# Substitutions in a minibinder against MioC

The binder covers a patch of loops and adjoining helices on MioC, an FMN-binding protein from Gammaproteobacteria. This surface combines hydrophobic side chains with several acidic ones.

Target sequence: MSSIQVIAGSMLGSSEYVAEAAADVLETAGHDVQLHLKPVFDELPVEGQIWLICTSTSGTGELPDNIKTFAENVDDTNKDLSTLKFAIIGLGDSSYVDSYCHGALIMETLLLSKNSQQIVDKFLIDARETDSEAEDKAEDWVQENIGKF

Starting binder, 93 residues: NEKEELKEIEERIELLKEYYDKIIKLLDYYIEKKKEEDPKLIKEVTKEIKELKKLFDKFSKKPTKESVKEMKEVNKKLLAILRRLRGGEYEYD

Co-folded model of the target and the binder:
């Protein structure tokens, strides 16, 4: 049993649905799960936590607006994040070669720069599929890696 | 408990309304942009969007768990239409 903070970065709700699906699997597995749809860094626990970040990419290769300030605060923090564990689900569109899942890459690079522990390789979902397929893929991936959480 | 549950439902409905408003604005934009290029597609999606708007309005008036679920499904279907119009752009602004 772990304490897991699921964080959604979404402009239109797609990554929110993925985050909810992933959170449901983790909760059913017996973990203590909290979902953050408008995350505020100062309100998120760090000690003894796993962060699961589910984020899309804007068309310019940036983070969705709802987590830009969150990421800036993570970058600026004086807190020691080295004991924080994390995993990432990224949503992107492979037709945008230069920016494909770049939001996930930003968050991965940021947390690694803070010496946080990535517990599993990031999972990338191609947006050319429907939103319901994305949720199913996220559920399957969390289930396949349930031992890492 | 019933008070906390109702508050959570109402907050969730408000967030779904925020996403809905953004999605509708983008759909309106792309429908205008594309209606000369592919009038058959525009006719089809306009009919579908009209029905989805009716469902969203119906459920948005009832603060229940069922309404949250149905409004989420409507938003997912509207996003699928947006994807068809944009040519696969997933998380755009």
């Amino acid at each position: 049993m772990s304490s897991i903070q699921v964080i959604a970065g979404s402009m239109l709700g797609s990554s929110e649905y993925v985050a909810e699906a992933a959170a449901d699997v983790l909760e059913t597995a017996g973990h203590d799960v909290q979902l953050h749809l408008k995350p505020v860094f100062d309100e998120l626990p760090v000690e003894g936590q796993i962060w699961l970040i589910c984020t899309s990419t804007s068309g310019t290769g940036e983070l969705p607006d709802n987590i830009k300030t969150f990421a800036e605060n993570v970058d600026d923090t004086n807190k020691d994040l080295s004991t924080l564990k994390f995993a990432i689900i990224g949503l992107g569109d492979s037709s945008y070669v230069d920016s494909y899942c770049h939001g996930a890459l930003i968050m991965e690079t940021l947390l690694l720069s803070k010496n946080s522990q990535q517990i599993v390789d990031k999972f990338l979902i191609d947006a050319r599929e429907t939103d319901s397929e994305a949720e199913d893929k996220a559920e399957d991936w969390v289930q396949e890696n349930i031992g890492k959480f | 408990n019933e008070k906390e549950e109702l508050k959570e439902i109402e907050e969730r409905i408000e967030l779904l309304k925020e996403y809905y408003d953004k999605i509708i604005k983008l759909l309106d934009y792309y429908i205008e942009k594309k209606k000369e290029e592919d009038p058959k597609l525009i006719k089809e999606v306009t009919k579908e969007i009209k029905e989805l708007k009716k469902l969203f309005d119906k459920f948005s008036k009832k603060p229940t768990k069922e309404s949250v679920k149905e409004m989420k499904e409507v938003n997912k279907k509207l996003l699928a239409i947006l994807r068809r119009l944009r040519g696969g752009e997933y998380e755009y602004d």

Every structure and outcome here comes from computational prediction, with nothing measured in an assay. Each design modifies the running best, initially the starting binder. Residues belong to the binder unless marked as the target's.

## Design 1: Tyr19Leu, Lys72Glu, Glu91Trp

In helix 1, Tyr19 lies against target Met11, Leu12 and Gly13 and hydrogen-bonds to target Glu16. In helix 3, Lys72 contacts target Tyr17 and pairs with target Glu20. Glu91, in the C-terminal tail, grazes target Thr57 and Gly59.

Following these substitutions, predicted binding is greatly reduced, and no reliable pose emerges. Lost aromatic packing and repulsion from target Glu20 are plausible causes, though neither is isolated.

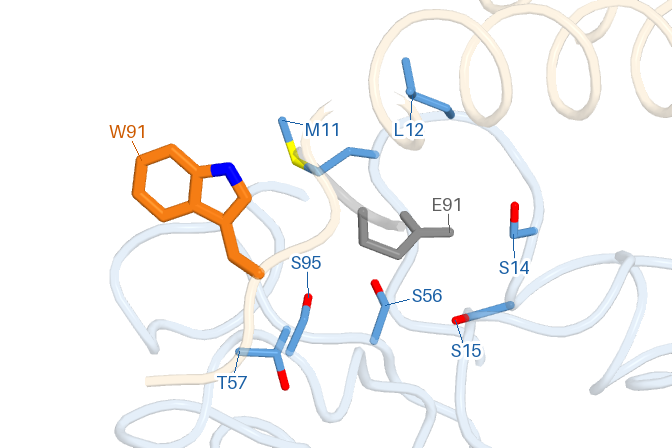
Glu91Trp overlaid on the earlier pose near target Met11, Leu12 and Thr57, with the old side chain gray, the new orange and target residues blue. These views use one predicted model apiece and draw its polar contacts as dashes; some don't hold up in repeat predictions, and the text doesn't count them.

## Design 2: Asp93Gln

The terminal Asp93 rests against target Met11. With glutamine here, modelled binding improves, giving a new running best.

Gln93 nestles against target Thr57, Gly92 and Tyr96, hydrogen-bonding to target Ser99 and the target Thr57 backbone. A neutral amide, able to donate and accept hydrogen bonds, probably suits this site. Elsewhere, Arg86, Glu89 and Glu91 gain contacts, while Arg83 loses its salt bridge to target Asp131.

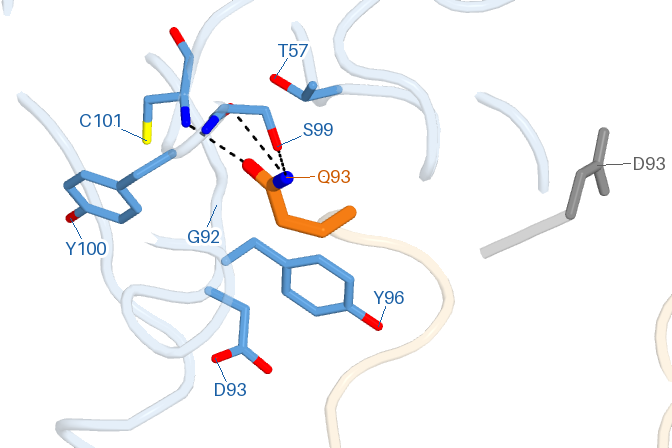
Asp93Gln near target Thr57, Tyr96 and Ser99, with the old binder overlaid on the new pose.

## Design 3: Tyr19Asp, Glu91Gln, Gln93Met

Tyr19 still bonds to target Glu16, Glu91 hydrogen-bonds along target Ser10 to Ser14, and Gln93 sits beside target Ser99. The variant is predicted to enhance affinity and becomes the running best.

The pose shifts. Gln91 takes over the site at target Tyr96 and Ser99, residues 88 to 90 make backbone hydrogen bonds with target Tyr96, and Met93 makes only glancing contact. Asp19 touches target Leu12 but lies near the like-charged target Glu16. The rearranged tail may explain the gain, but no single substitution can be credited.

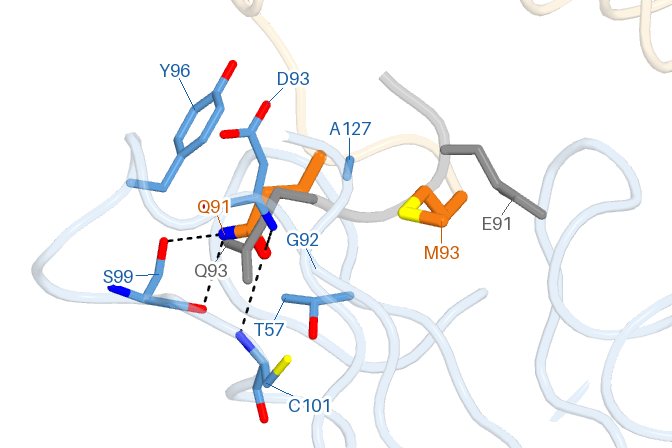
Glu91Gln and Gln93Met near target Tyr96 and Ser99, with the old binder overlaid on the new pose.

## Design 4: Leu79Pro

Leu79, in helix 3, presses against target Leu12. Compared with the running best, computed binding is far worse, with no dependable pose. Proline lacks a backbone NH, so it probably disturbs the helix as well as removing hydrophobic contact.

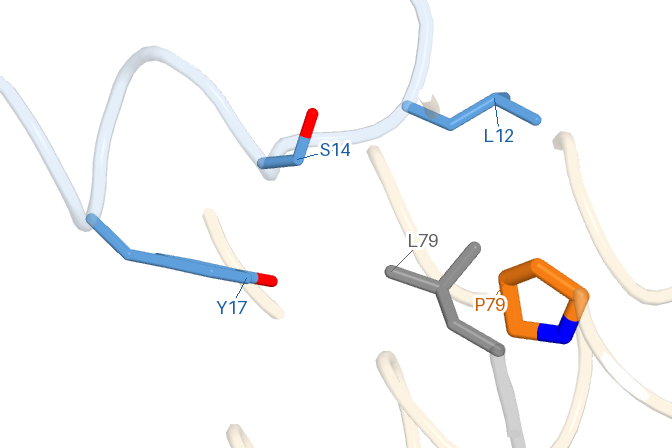
Leu79Pro beside target Leu12, Ser14 and Tyr17.

## Design 5: Tyr92Phe

In the tail, Tyr92 only brushes target Met11 and Thr57. Under Tyr92Phe, expected affinity holds steady, and the running best stays.

Phe92 meets target Ser58, while Gly88 and Gln91 lose some contact. The tyrosine hydroxyl appears dispensable.

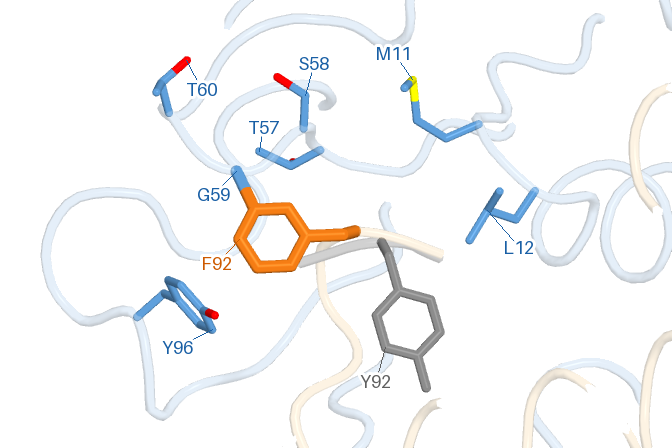
Tyr92Phe near target Met11, Thr57 and Ser58.

## Design 6: Glu18Pro, Gly88Leu

Glu18, in helix 1, forms a salt bridge with target Lys38, and the tail's Gly88 makes a backbone hydrogen bond with target Tyr96.

In predicted binding, this variant is severely impaired, and its placement is uncertain. Proline removes the charge and may bend the helix, while leucine may restrict a turn that glycine allows.

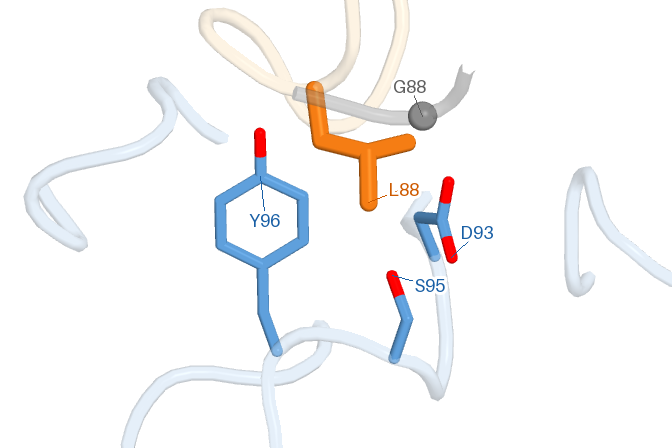
Gly88Leu near target Asp93, Ser95 and Tyr96.

## Design 7: Arg12Asn, Met93Tyr

Arg12, in helix 1, bridges target Glu16 and Glu20 and leans on target Leu37. Met93 skims target Ser10, Met11, Ser14 and Ser56.

Following both substitutions, modelled binding falls sharply, leaving no trustworthy pose. Short, neutral asparagine cannot replace the salt bridges, though tyrosine's bulk could also contribute.

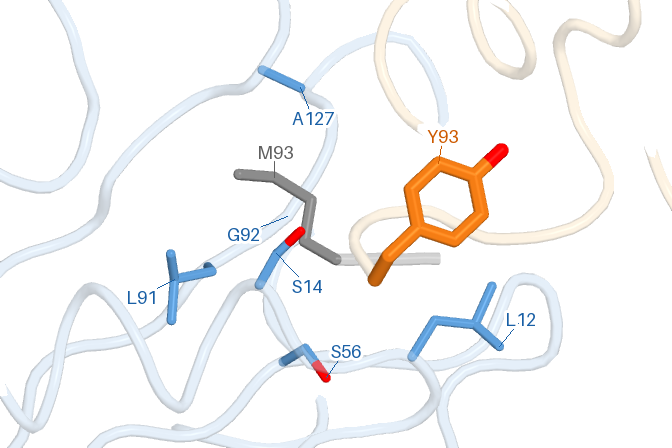
Met93Tyr near target Leu12, Ser14 and Ser56.

## Design 8: Arg12Tyr, Lys72Met, Leu79Lys

Arg12 and Lys72 both pair with target Glu20, while Leu79 contacts target Leu12. With all three replaced, predicted binding worsens greatly, and the binder cannot be placed reliably.

The likely trouble is mismatched chemistry: positive charges leave an acidic patch, and another arrives at a hydrophobic contact.

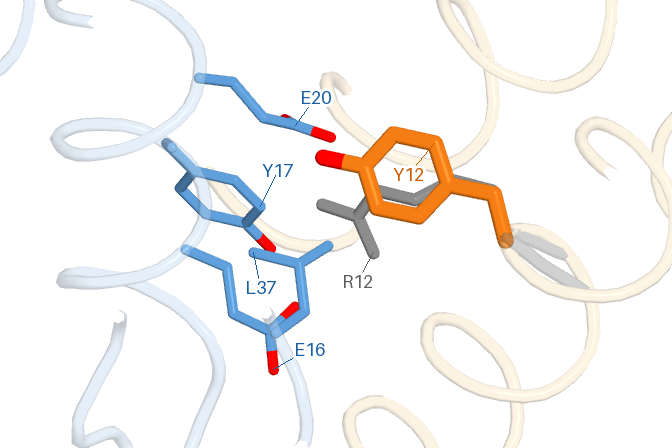
Arg12Tyr overlaid on the earlier pose near target Glu16, Glu20 and Leu37.

## Design 9: Leu15Ile, Tyr90Ser

Leu15, in helix 1, touches target Glu16 and Leu37. The tail's Tyr90 makes a backbone hydrogen bond with target Tyr96. This variant is computed to enhance affinity and becomes the running best.

Ile15 fits against target Leu37 and Lys38, while Ser90 scarcely reaches target Asp93. Lys76 now touches target Asp131 and Arg83 regains its salt bridge there, although Gln91 loses a bond to target Cys101. Either substitution might help the helices settle.

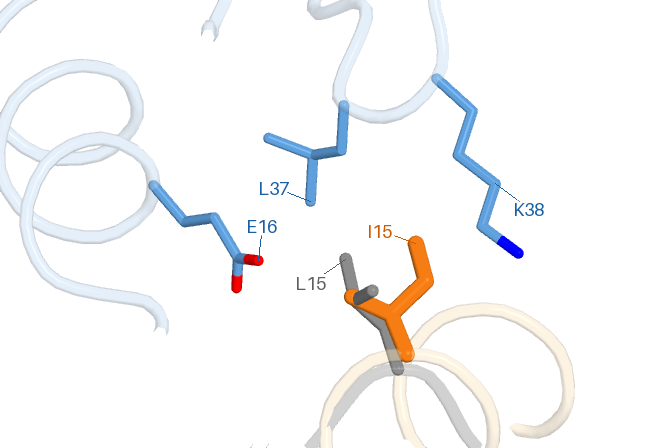
Leu15Ile beside target Glu16, Leu37 and Lys38.

## Design 10: Ile42Ala, Leu55Lys, Arg84Lys

Ile42 and Leu55 in helix 2, and Arg84 in helix 3, make no lasting target contact. Predicted binding is about equivalent to that of the running best, which is retained.

The replacements also stay off the target, probably explaining the tolerance. Ser90 gains contacts with target Asp93 and Arg128, without evident benefit.

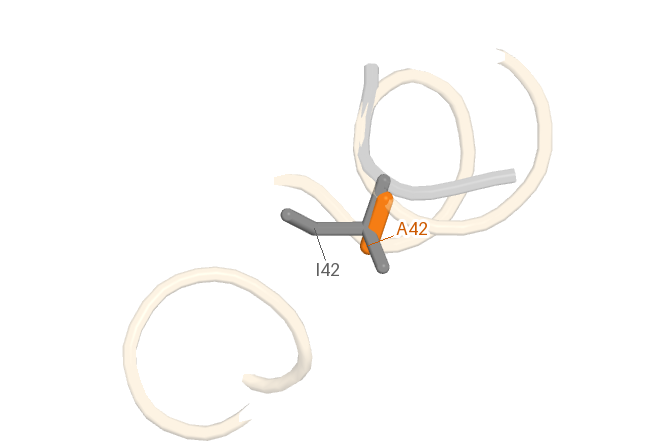
Ile42Ala, with no target residue close enough to draw.

## Design 11: Glu18Lys, Leu79Met, Met93Gln

Glu18 pairs with target Lys38. Leu79 and Met93 both now touch target Leu12, and Met93 shares a backbone hydrogen bond with target Ser14.

Under these substitutions, expected affinity drops steeply, and no credible pose remains. Charge reversal opposite target Lys38 is one possible cause, and altered packing around target Leu12 another.

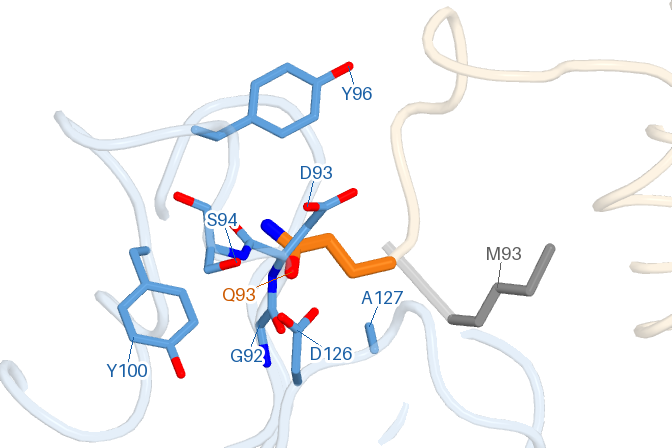
Met93Gln overlaid on the earlier pose near target Gly92, Asp93 and Tyr96.

## Design 12: Lys76Arg, Arg83Tyr, Met93Phe

In helix 3, Lys76 contacts target Tyr17 and Asp131 and pairs with target Glu135, while Arg83 pairs with target Asp131. Met93 lies against target Leu12. In modelled binding, the variant is impaired.

Arg76 keeps its salt bridge but loses target Asp131, and Tyr83 finds no stable partner. Phe93 retains target Leu12 and makes a backbone hydrogen bond with target Ser10. Disengaging from target Asp131 may account for the decline, although design 2 improved despite losing that salt bridge.

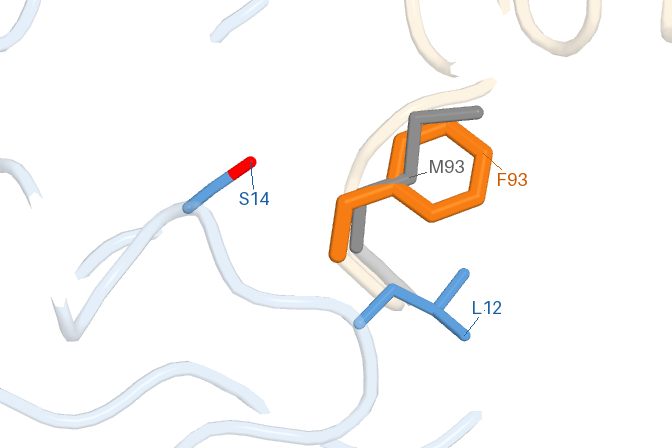
Met93Phe beside target Leu12 and Ser14.

## Design 13: Glu11Asp

Glu11, in helix 1, has no consistent target partner. Following Glu11Asp, predicted binding is essentially unaltered, and the running best stands. Aspartate keeps the charge and likewise stays off the interface, so its shorter reach probably matters little.

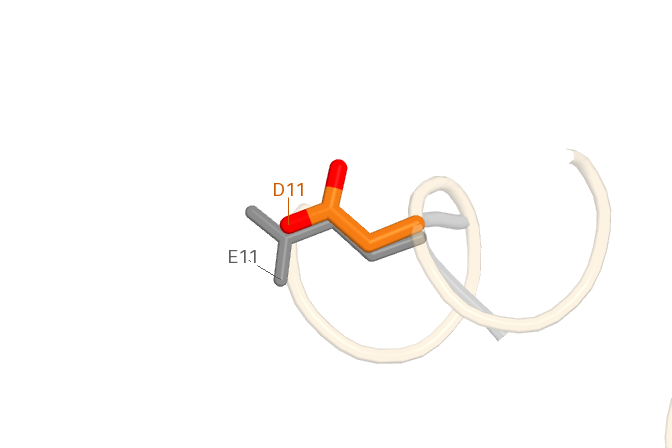
Glu11Asp, with no target residue near enough to show.

## Design 14: Ile13Arg

Ile13, also in helix 1, makes no persistent target contact. With arginine here, computed binding holds, and the substitution is not carried forward.

Arg13 does not engage the target either, which may explain the tolerance. Arg83 adds a hydrogen bond to target Ser14.

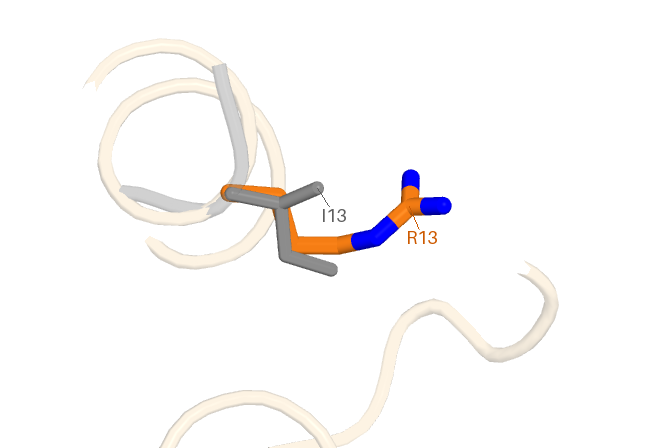
Ile13Arg, with no target residue within drawing range.

## Design 15: Asp19Gln

Asp19 touches target Leu12, with its negative charge near target Glu16. The variant is predicted to lower affinity greatly.

Gln19 keeps the contact with target Leu12 and hydrogen-bonds to target Glu16, while Arg83 bonds to target Ser14. These apparently favorable contacts do not explain the result.

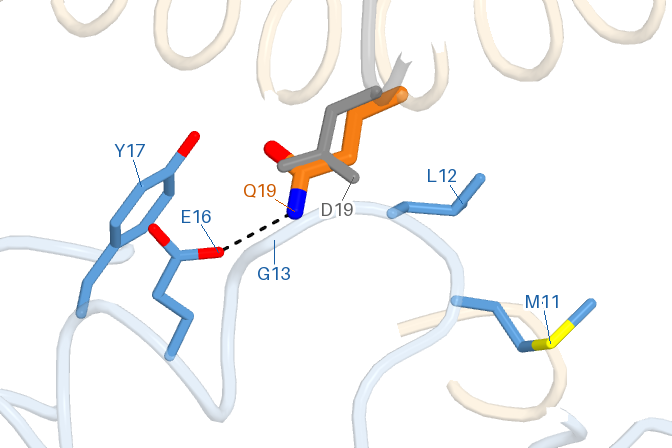
Asp19Gln near target Leu12, Gly13 and Glu16.

## The overall best and what MioC wants

Design 9 is the overall best, with far better predicted binding than the start and a confidently modelled interface. It carries Leu15Ile, Tyr19Asp, Tyr90Ser, Glu91Gln and Asp93Met.

Final sequence: NEKEELKEIEERIEILKEDYDKIIKLLDYYIEKKKEEDPKLIKEVTKEIKELKKLFDKFSKKPTKESVKEMKEVNKKLLAILRRLRGGESQYM

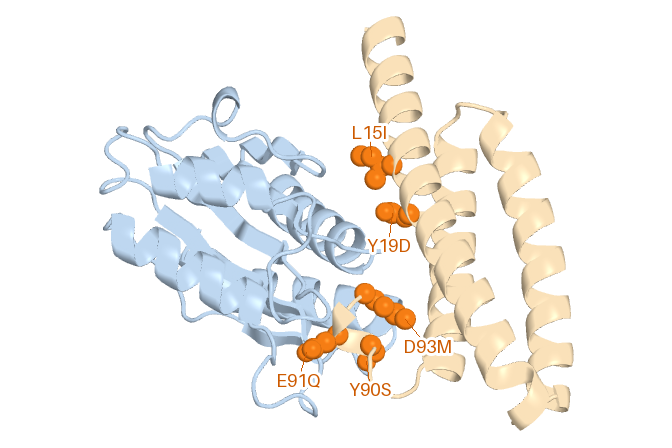
The final complex, with the target pale blue, the binder pale orange and side chains differing from the start as orange spheres.

The predictions favor complementary charges on helices 1 and 3: Arg12 facing target Glu16 and Glu20, Lys72 facing target Glu20, Lys76 facing target Glu135, Arg83 facing target Asp131, and Glu18 facing target Lys38. The evidence for these comes from contacts and combined substitutions, so their individual contributions remain uncertain.

They also favor hydrophobic Ile23, Leu26, Leu79 and Met93 around target Leu12, Ile15 against target Leu37, and a tail glutamine, here Gln91, reaching target Tyr96 and Ser99. At position 19, aspartate is strongly preferred to glutamine despite the neighboring acid.

The predictions argue against proline in the contacting helices and against removing or reversing the paired charges. The substitutions tried away from the interface are tolerated but bring no predicted gain.